# Designing a minibinder for ribosomal protein S30

The target is 30S ribosomal protein S30 from a Flavobacteriales bacterium.

Target sequence: MKVEIQSIHFSPDGKLVDFVNKKLEKISLIDDGLIKTDVFLKIDKPESPENKIAEIRVHSTKGEYFAKKQCNTFEESIDLSVQALRKQVLRQKGR

Starting binder: MLLEELVEKVIEIMKKNKDKNEIDKKVIKLFKEYKKKGISEEILEEIYYAVMSVLQGSGGSPKIFKEKVEELEKKLKKLVKKVKKLQ

Computed backbone of the complex, before any changes:
Amino acid sequence: MKVEIQSIHFSPDGKLVDFVNKKLEKISLIDDGLIKTDVFLKIDKPESPENKIAEIRVHSTKGEYFAKKQCNTFEESIDLSVQALRKQVLRQKGR
Amino acid sequence: MLLEELVEKVIEIMKKNKDKNEIDKKVIKLFKEYKKKGISEEILEEIYYAVMSVLQGSGGSPKIFKEKVEELEKKLKKLVKKVKKLQ
């Protein structure tokens, strides 16, 4: 599965990139029909404590899956988004 | 100058703290205070993205972090001077 990571107005460090890839690797193991994943990392208002947004769109042979979470850290937002995507992928496979 | 005070406090936070999540929390709290005092959202966004570039760009290296904070300090002092000329 091809993973593309984009960040708005900043560049994610290697540790954050590795975290994203590690979390998405687990989804690719449960479905071999996943083609590409687009990850968008954004910051909301600078004075808001929960201003870290992760939007993740997964393209598969069966359609698209999407999750967006906003938390205190990018890692938490990514983790919750991936959990939501995993549920969507499993639901599609078991039906 | 209110902007100059804000910039000095941002740099102080970054020099006195090593944990990026703690720095982030302190900077956000500081920005909430200075927004109430009249600093525009646009200026706060510019400063915050510069801070995030340092926090994300150091890769956990104390040496690289220190160098980037020094670069940030110069950049933000130029912003202060630019704003003074427009006002």
């Amino acid at each position: 599965m091809k993973v593309e990571i984009q960040s708005i107005h900043f560049s994610p460090d290697g540790k954050l990139v590795d975290f994203v890839n590690k979390k998405l690797e687990k989804i690719s193991l449960i479905d071999d029909g996943l083609i590409k994943t687009d990850v968008f990392l954004k910051i909301d208002k600078p004075e808001s404590p929960e201003n870290k947004i992760a939007e993740i769109r997964v393209h598969s042979t069966k359609g698209e899956y999407f999750a967006k979470k906003q938390c205190n850290t990018f890692e938490e937002s990514i983790d919750l988004s991936v959990q939501a995507l995993r549920k969507q992928v499993l639901r599609q496979k078991g039906r | 100058m209110l902007l100059e005070e804000l910039v000095e406090k941002v740099i102080e936070i970054m020099k006195k703290n090593k944990d990026k999540n703690e720095i982030d929390k302190k900077v956000i709290k500081l920005f909430k205070e200075y927004k109430k005092k009249g600093i525009s959202e646009e200026i706060l966004e510019e400063i915050y993205y510069a801070v995030m570039s340092v926090l994300q760009g150091s890769g956990g290296s104390p040496k690289i972090f220190k160098e980037k904070v020094e670069e940030l300090e110069k950049k933000l002092k130029k912003l202060v001077k630019k704003v003074k000329k427009l006002q």

Every structure and every effect on binding that we discuss comes from computation rather than measurement.

## 1. Positions 24, 31, 41 and 56

We begin with D to E at position 24, F to R at 31, E to D at 41 and Q to A at 56. The predicted effect is strongly negative, so we keep the starting sequence. There, binder D24 pairs with target K52, F31 and E41 rest against target P46, and Q56 meets target F10. The variant cannot be placed reliably, and we cannot blame any single replacement.

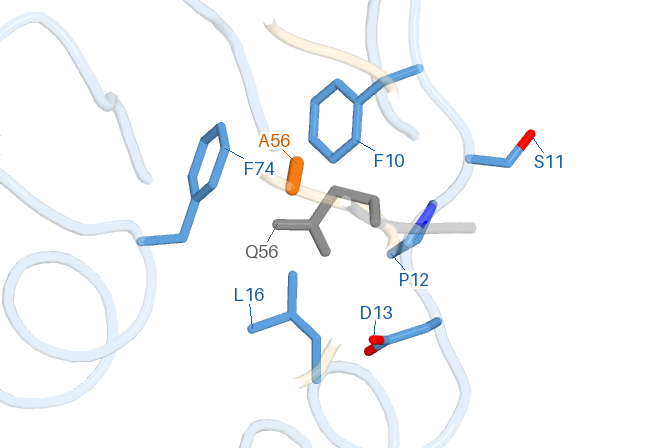
Q to A at position 56 near target F10 and D13, with the old side chain gray, the new one orange and target residues blue. Throughout, dashed lines are the polar contacts of just the one model drawn; the text follows the consensus of the predictions, so the two can differ.

## 2. Position 41

Now take E to R at position 41, in helix 3. This variant is expected to be a stronger binder, and it becomes the parent sequence. The glutamate sat beside the target's like-charged E47. Arginine turns that repulsion into a salt bridge, which probably outweighs its own proximity to the target's positive K45. Meanwhile, binder K35 gives up its bridge to E47, and binder L44 gains contact with target P46.

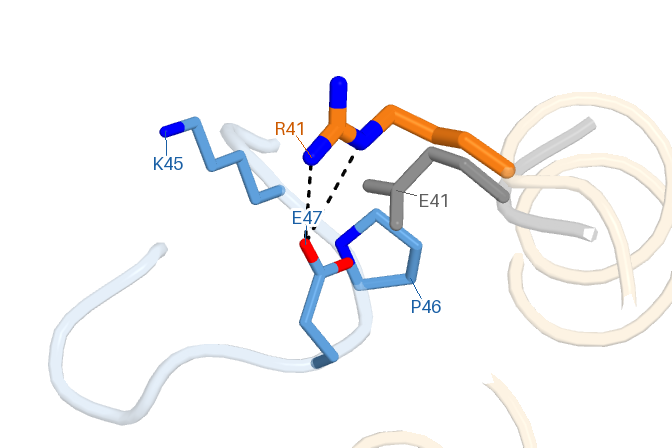
E to R at position 41, with target K45, P46 and E47.

## 3. Positions 21, 35, 48 and 49

This step combines N to Q at position 21, K to E at 35, Y to P at 48 and Y to W at 49. By the model, the result is far less likely to bind, and we drop it. Both binder tyrosines lay against target I43, and K35 against target E47; now no dependable complex emerges. Proline may disrupt helix 3, and glutamate may repel E47, but their effects are not separated.

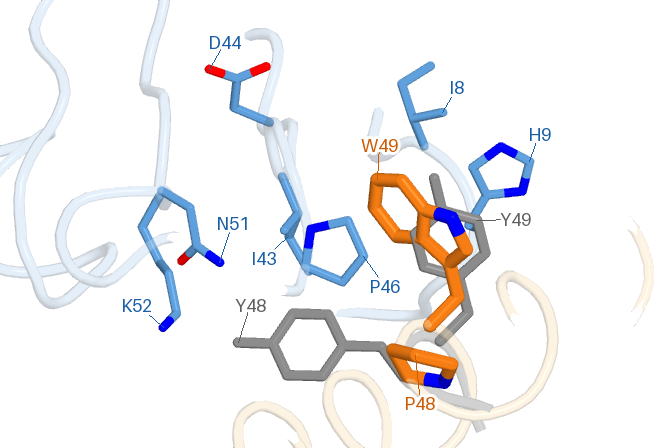
Y to P at position 48 and Y to W at 49, near target H9, I43 and P46.

## 4. Position 48

Here we try Y to R at position 48 alone. The predicted effect is sharply negative, and the parent sequence stays. The tyrosine covers target I43 and P46 while hydrogen-bonding to target K52. With arginine, the binding arrangement becomes uncertain. Presumably a flexible, positive side chain is a poor substitute for a ring between nonpolar residues and a lysine.

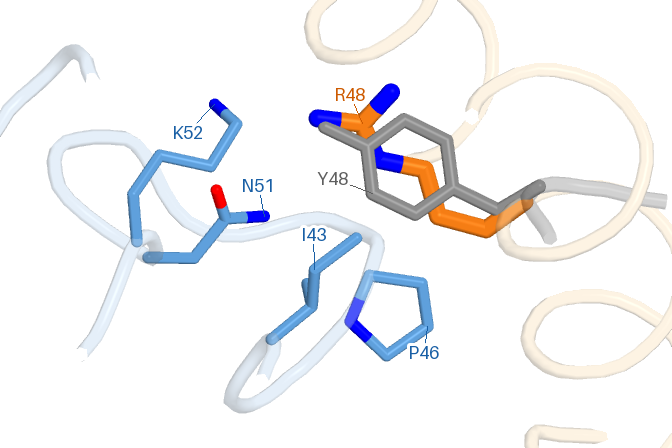
Y to R at position 48, with target I43, P46 and K52.

## 5. Position 31

Next comes F to K at position 31, in helix 2. We expect a much weaker binder and discard it. The phenylalanine lies against target P46 and E47, whereas the lysine variant finds no convincing placement. A positive charge near E47 might sound attractive, but the ring's broad nonpolar face seems to matter more.

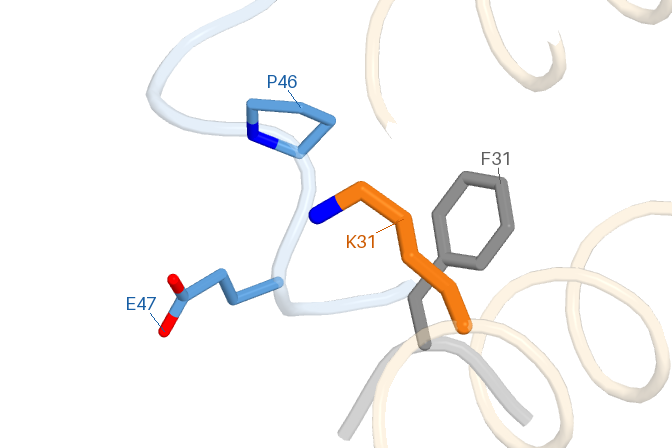
F to K at position 31, with target P46 and E47.

## 6. Position 44

What about L to V at position 44, in helix 3? The model makes binding far less likely, so leucine stays. It touches target P46, and with valine the complex is no longer well defined. Valine is shorter and less suited to helices, so lost reach or a less stable helix could be responsible.

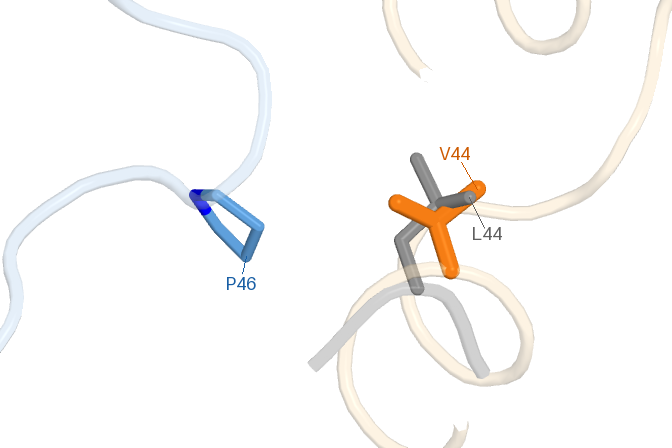
L to V at position 44, with target P46.

## 7. Position 53

Further along helix 3, we have S to N at position 53. The predicted effect is positive, and this becomes the parent sequence. Serine only grazed target F10. Asparagine settles against it and hydrogen-bonds to the backbone of target H9 and S11, suggesting that its longer amide suits this loop's exposed peptide groups. Elsewhere, binder K20 forms a salt bridge with target D13, and binder Q56 reaches target P12.

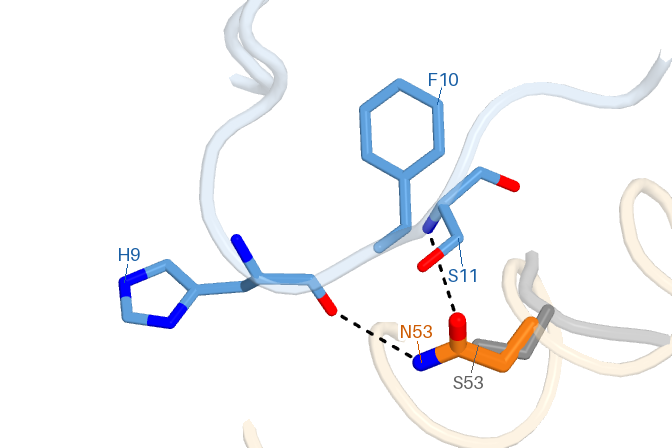
S to N at position 53, with target H9, F10 and S11.

## 8. Position 48

Consider Y to W at position 48. This is expected to be a far weaker binder, and we keep tyrosine. The model cannot settle on a complex to replace the one in which Y48 meets target I43, P46 and K52. Tryptophan is bulkier and lacks the hydroxyl. Taken with arginine, this suggests that the site needs tyrosine's particular shape and hydrogen bonding.

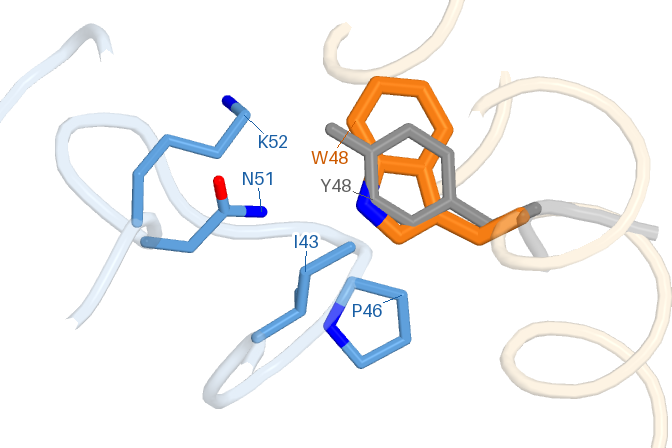
Y to W at position 48, with target I43, P46 and K52.

## 9. Positions 41, 45, 59 and 86

We now combine R to E at position 41, E to T at 45, G to S at 59 and L to E at 86. The predicted effect is negative, so the parent sequence is unchanged. Binder position 41 again sets a negative charge beside target E47, although binder K35 recovers its bridge there. Binder L44 loses target P46, and T45 only brushes it. Binder S59 skims target D13, while position 86 stays clear of the target. Step 2 makes the charge reversal a plausible contributor, though it is not isolated here.

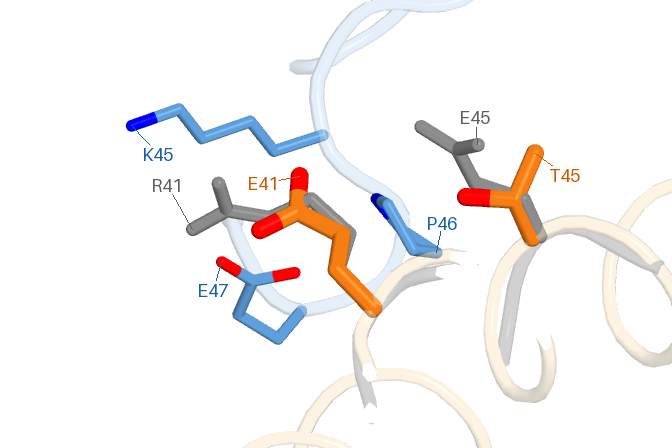
R to E at position 41 and E to T at 45, with target K45, P46 and E47.

## 10. Position 49

Our next replacement is Y to P at position 49. By the model, it is less likely to bind, and we leave it behind. Tyrosine spans target H9 and I43, but proline keeps only H9. Binder R41 also loses target P46, and binder Q56 loses target P12. Those wider losses could reflect proline distorting helix 3.

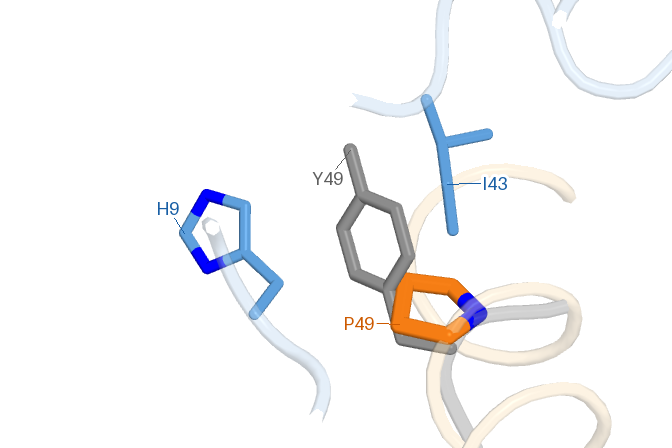
Y to P at position 49, with target H9 and I43.

## 11. Position 28

Back in helix 2, we try I to M at position 28. The predicted effect is heavily negative, so isoleucine remains. It nestles against target E47, S48 and P49, while the methionine variant has no trustworthy placement. Both are hydrophobic, so perhaps this loop prefers a compact, branched side chain to a long, flexible one.

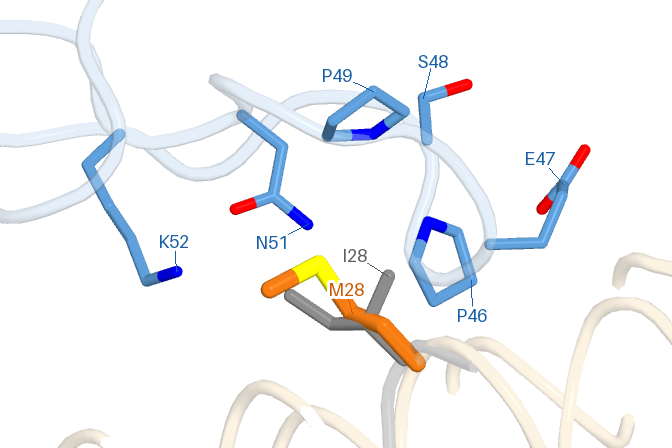
I to M at position 28, near target E47, S48 and P49.

## 12. Position 24

One turn earlier, we make D to L at position 24. A much weaker binder is expected, and we retain aspartate. Leucine cannot reproduce its salt bridge with target K52, and the model loses track of how the proteins meet. That charge pair probably helps anchor helix 2.

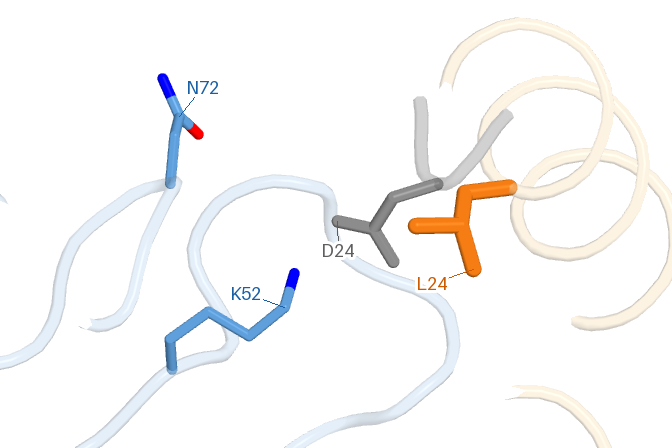
D to L at position 24, with target K52 and N72.

## 13. Position 53

This step is N to R at position 53. Predicted binding is about the same, and the parent sequence stands. Arginine keeps the hydrogen bond to the target's H9 backbone and the contact with F10. It gives up the bond to target S11 but leans against H9, apparently an even trade.

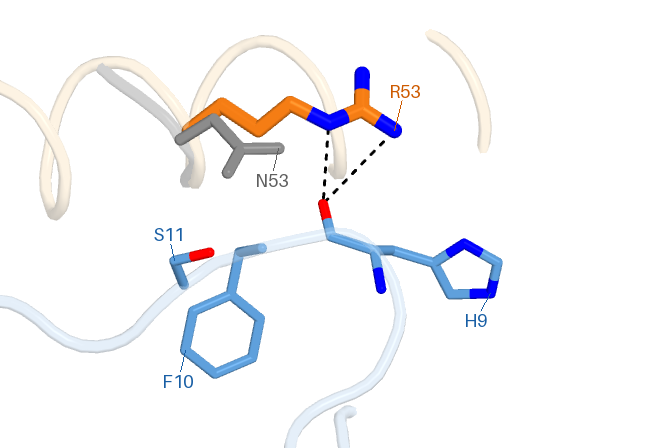
N to R at position 53, with target H9, F10 and S11.

## 14. Position 45

Now comes E to L at position 45, in helix 3. The predicted effect is essentially neutral, so we do not carry it forward. Either side chain touches target P46. Binder Y48 gains a hydrogen bond to target N51, binder K20 switches from target D13 to E75, and binder Q56 loses target F10 and P12. These shifts may cancel.

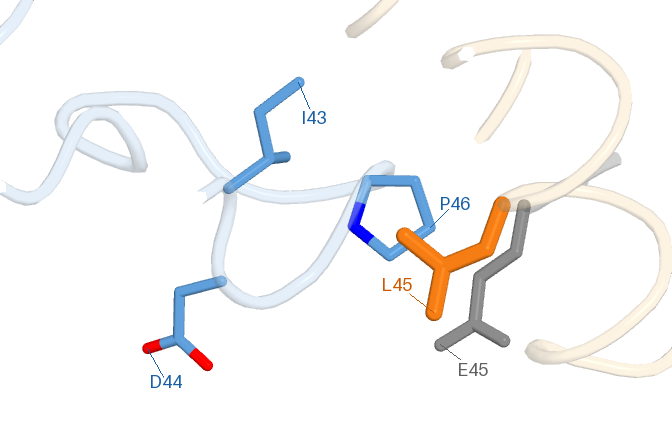
E to L at position 45, with target I43, D44 and P46.

## 15. Positions 28, 32, 45 and 56

Here we combine I to V at position 28, K to R at 32, E to Y at 45 and Q to M at 56. The model finds this variant more likely to bind, and it becomes the parent sequence.

Binder V28 keeps target E47 and S48 but lets go of P49. Binder R32 hydrogen-bonds to the E47 backbone, where lysine made only a glancing contact. Binder Y45 extends from target P46 to D44. Binder M56 gives up target F10 and a hydrogen bond to the D13 backbone, and lies against target P12, D13, L16 and F74. Methionine plausibly suits that largely nonpolar patch, but the credit belongs to the whole set.

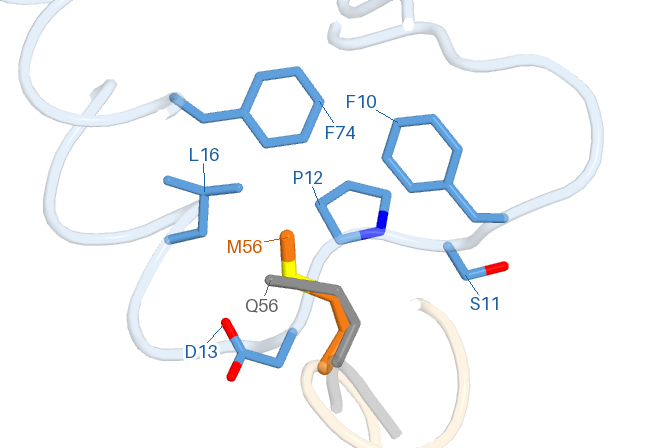
Q to M at position 56, near target P12, D13, L16 and F74.

## 16. Position 35

We turn to K to R at position 35, in helix 2. Binding is expected to change little, and lysine stays. Both residues touch target E47, and arginine adds a salt bridge. Since binder R41 already pairs with E47, another positive partner may have little to offer.

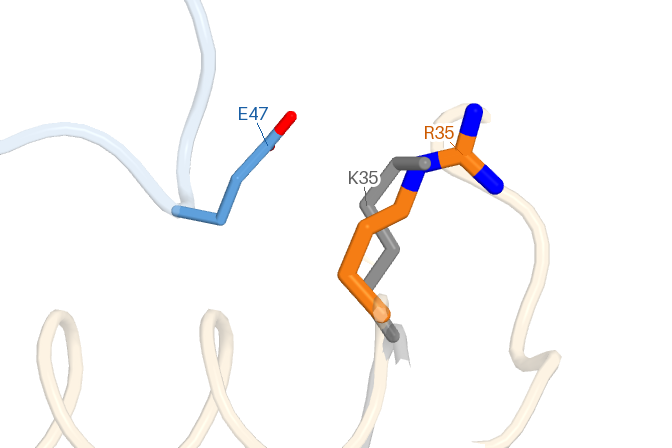
K to R at position 35, with target E47.

## 17. Position 40

Take S to P at position 40, in the loop before helix 3. The predicted effect is strongly negative, and we keep serine. Neither residue makes steady contact with the target, so contacts do not explain this. Proline might alter the turn that positions the helices.

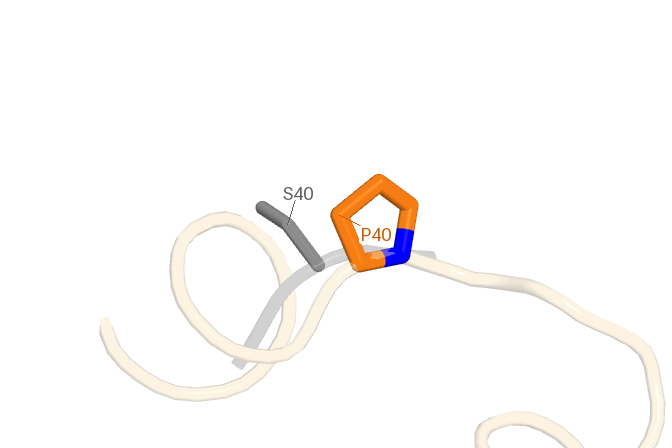
S to P at position 40, with no target residue close enough to show.

## What the predictions favor

The best design comes from step 15 and carries the replacements of steps 2 and 7. It is expected to be a far stronger binder than the start, with a confidently modelled interface.

Final binder: MLLEELVEKVIEIMKKNKDKNEIDKKVVKLFREYKKKGISREILYEIYYAVMNVLMGSGGSPKIFKEKVEELEKKLKKLVKKVKKLQ

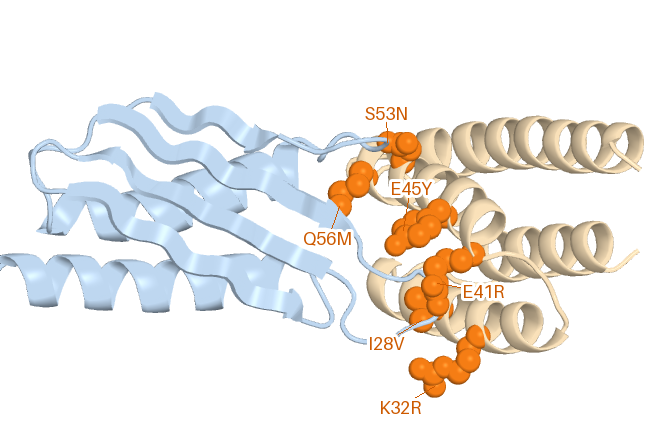
The final complex, with the target pale blue, the binder pale orange and changed side chains as orange spheres.

The predictions favor surrounding the target's P46 and E47 with binder F31, L44 and a positive R41, with a compact, branched residue at 28 alongside. Target K52 calls for an acidic partner, D24, and for Y48, whose ring joins binder Y49 and M52 over target I43. The backbone at target H9 suits a hydrogen-bond donor at binder position 53, either N or R. Binder V28, R32, Y45 and M56 are favored as a group, with M56 reaching the target's nonpolar L16 and F74.

The predictions argue against an acid at binder position 41, proline at 40 or 49, and giving up the ring at 31 or the charge at 24. Even mild-looking replacements deserve caution: M at 28, V at 44 and W at 48 are each predicted to weaken binding greatly.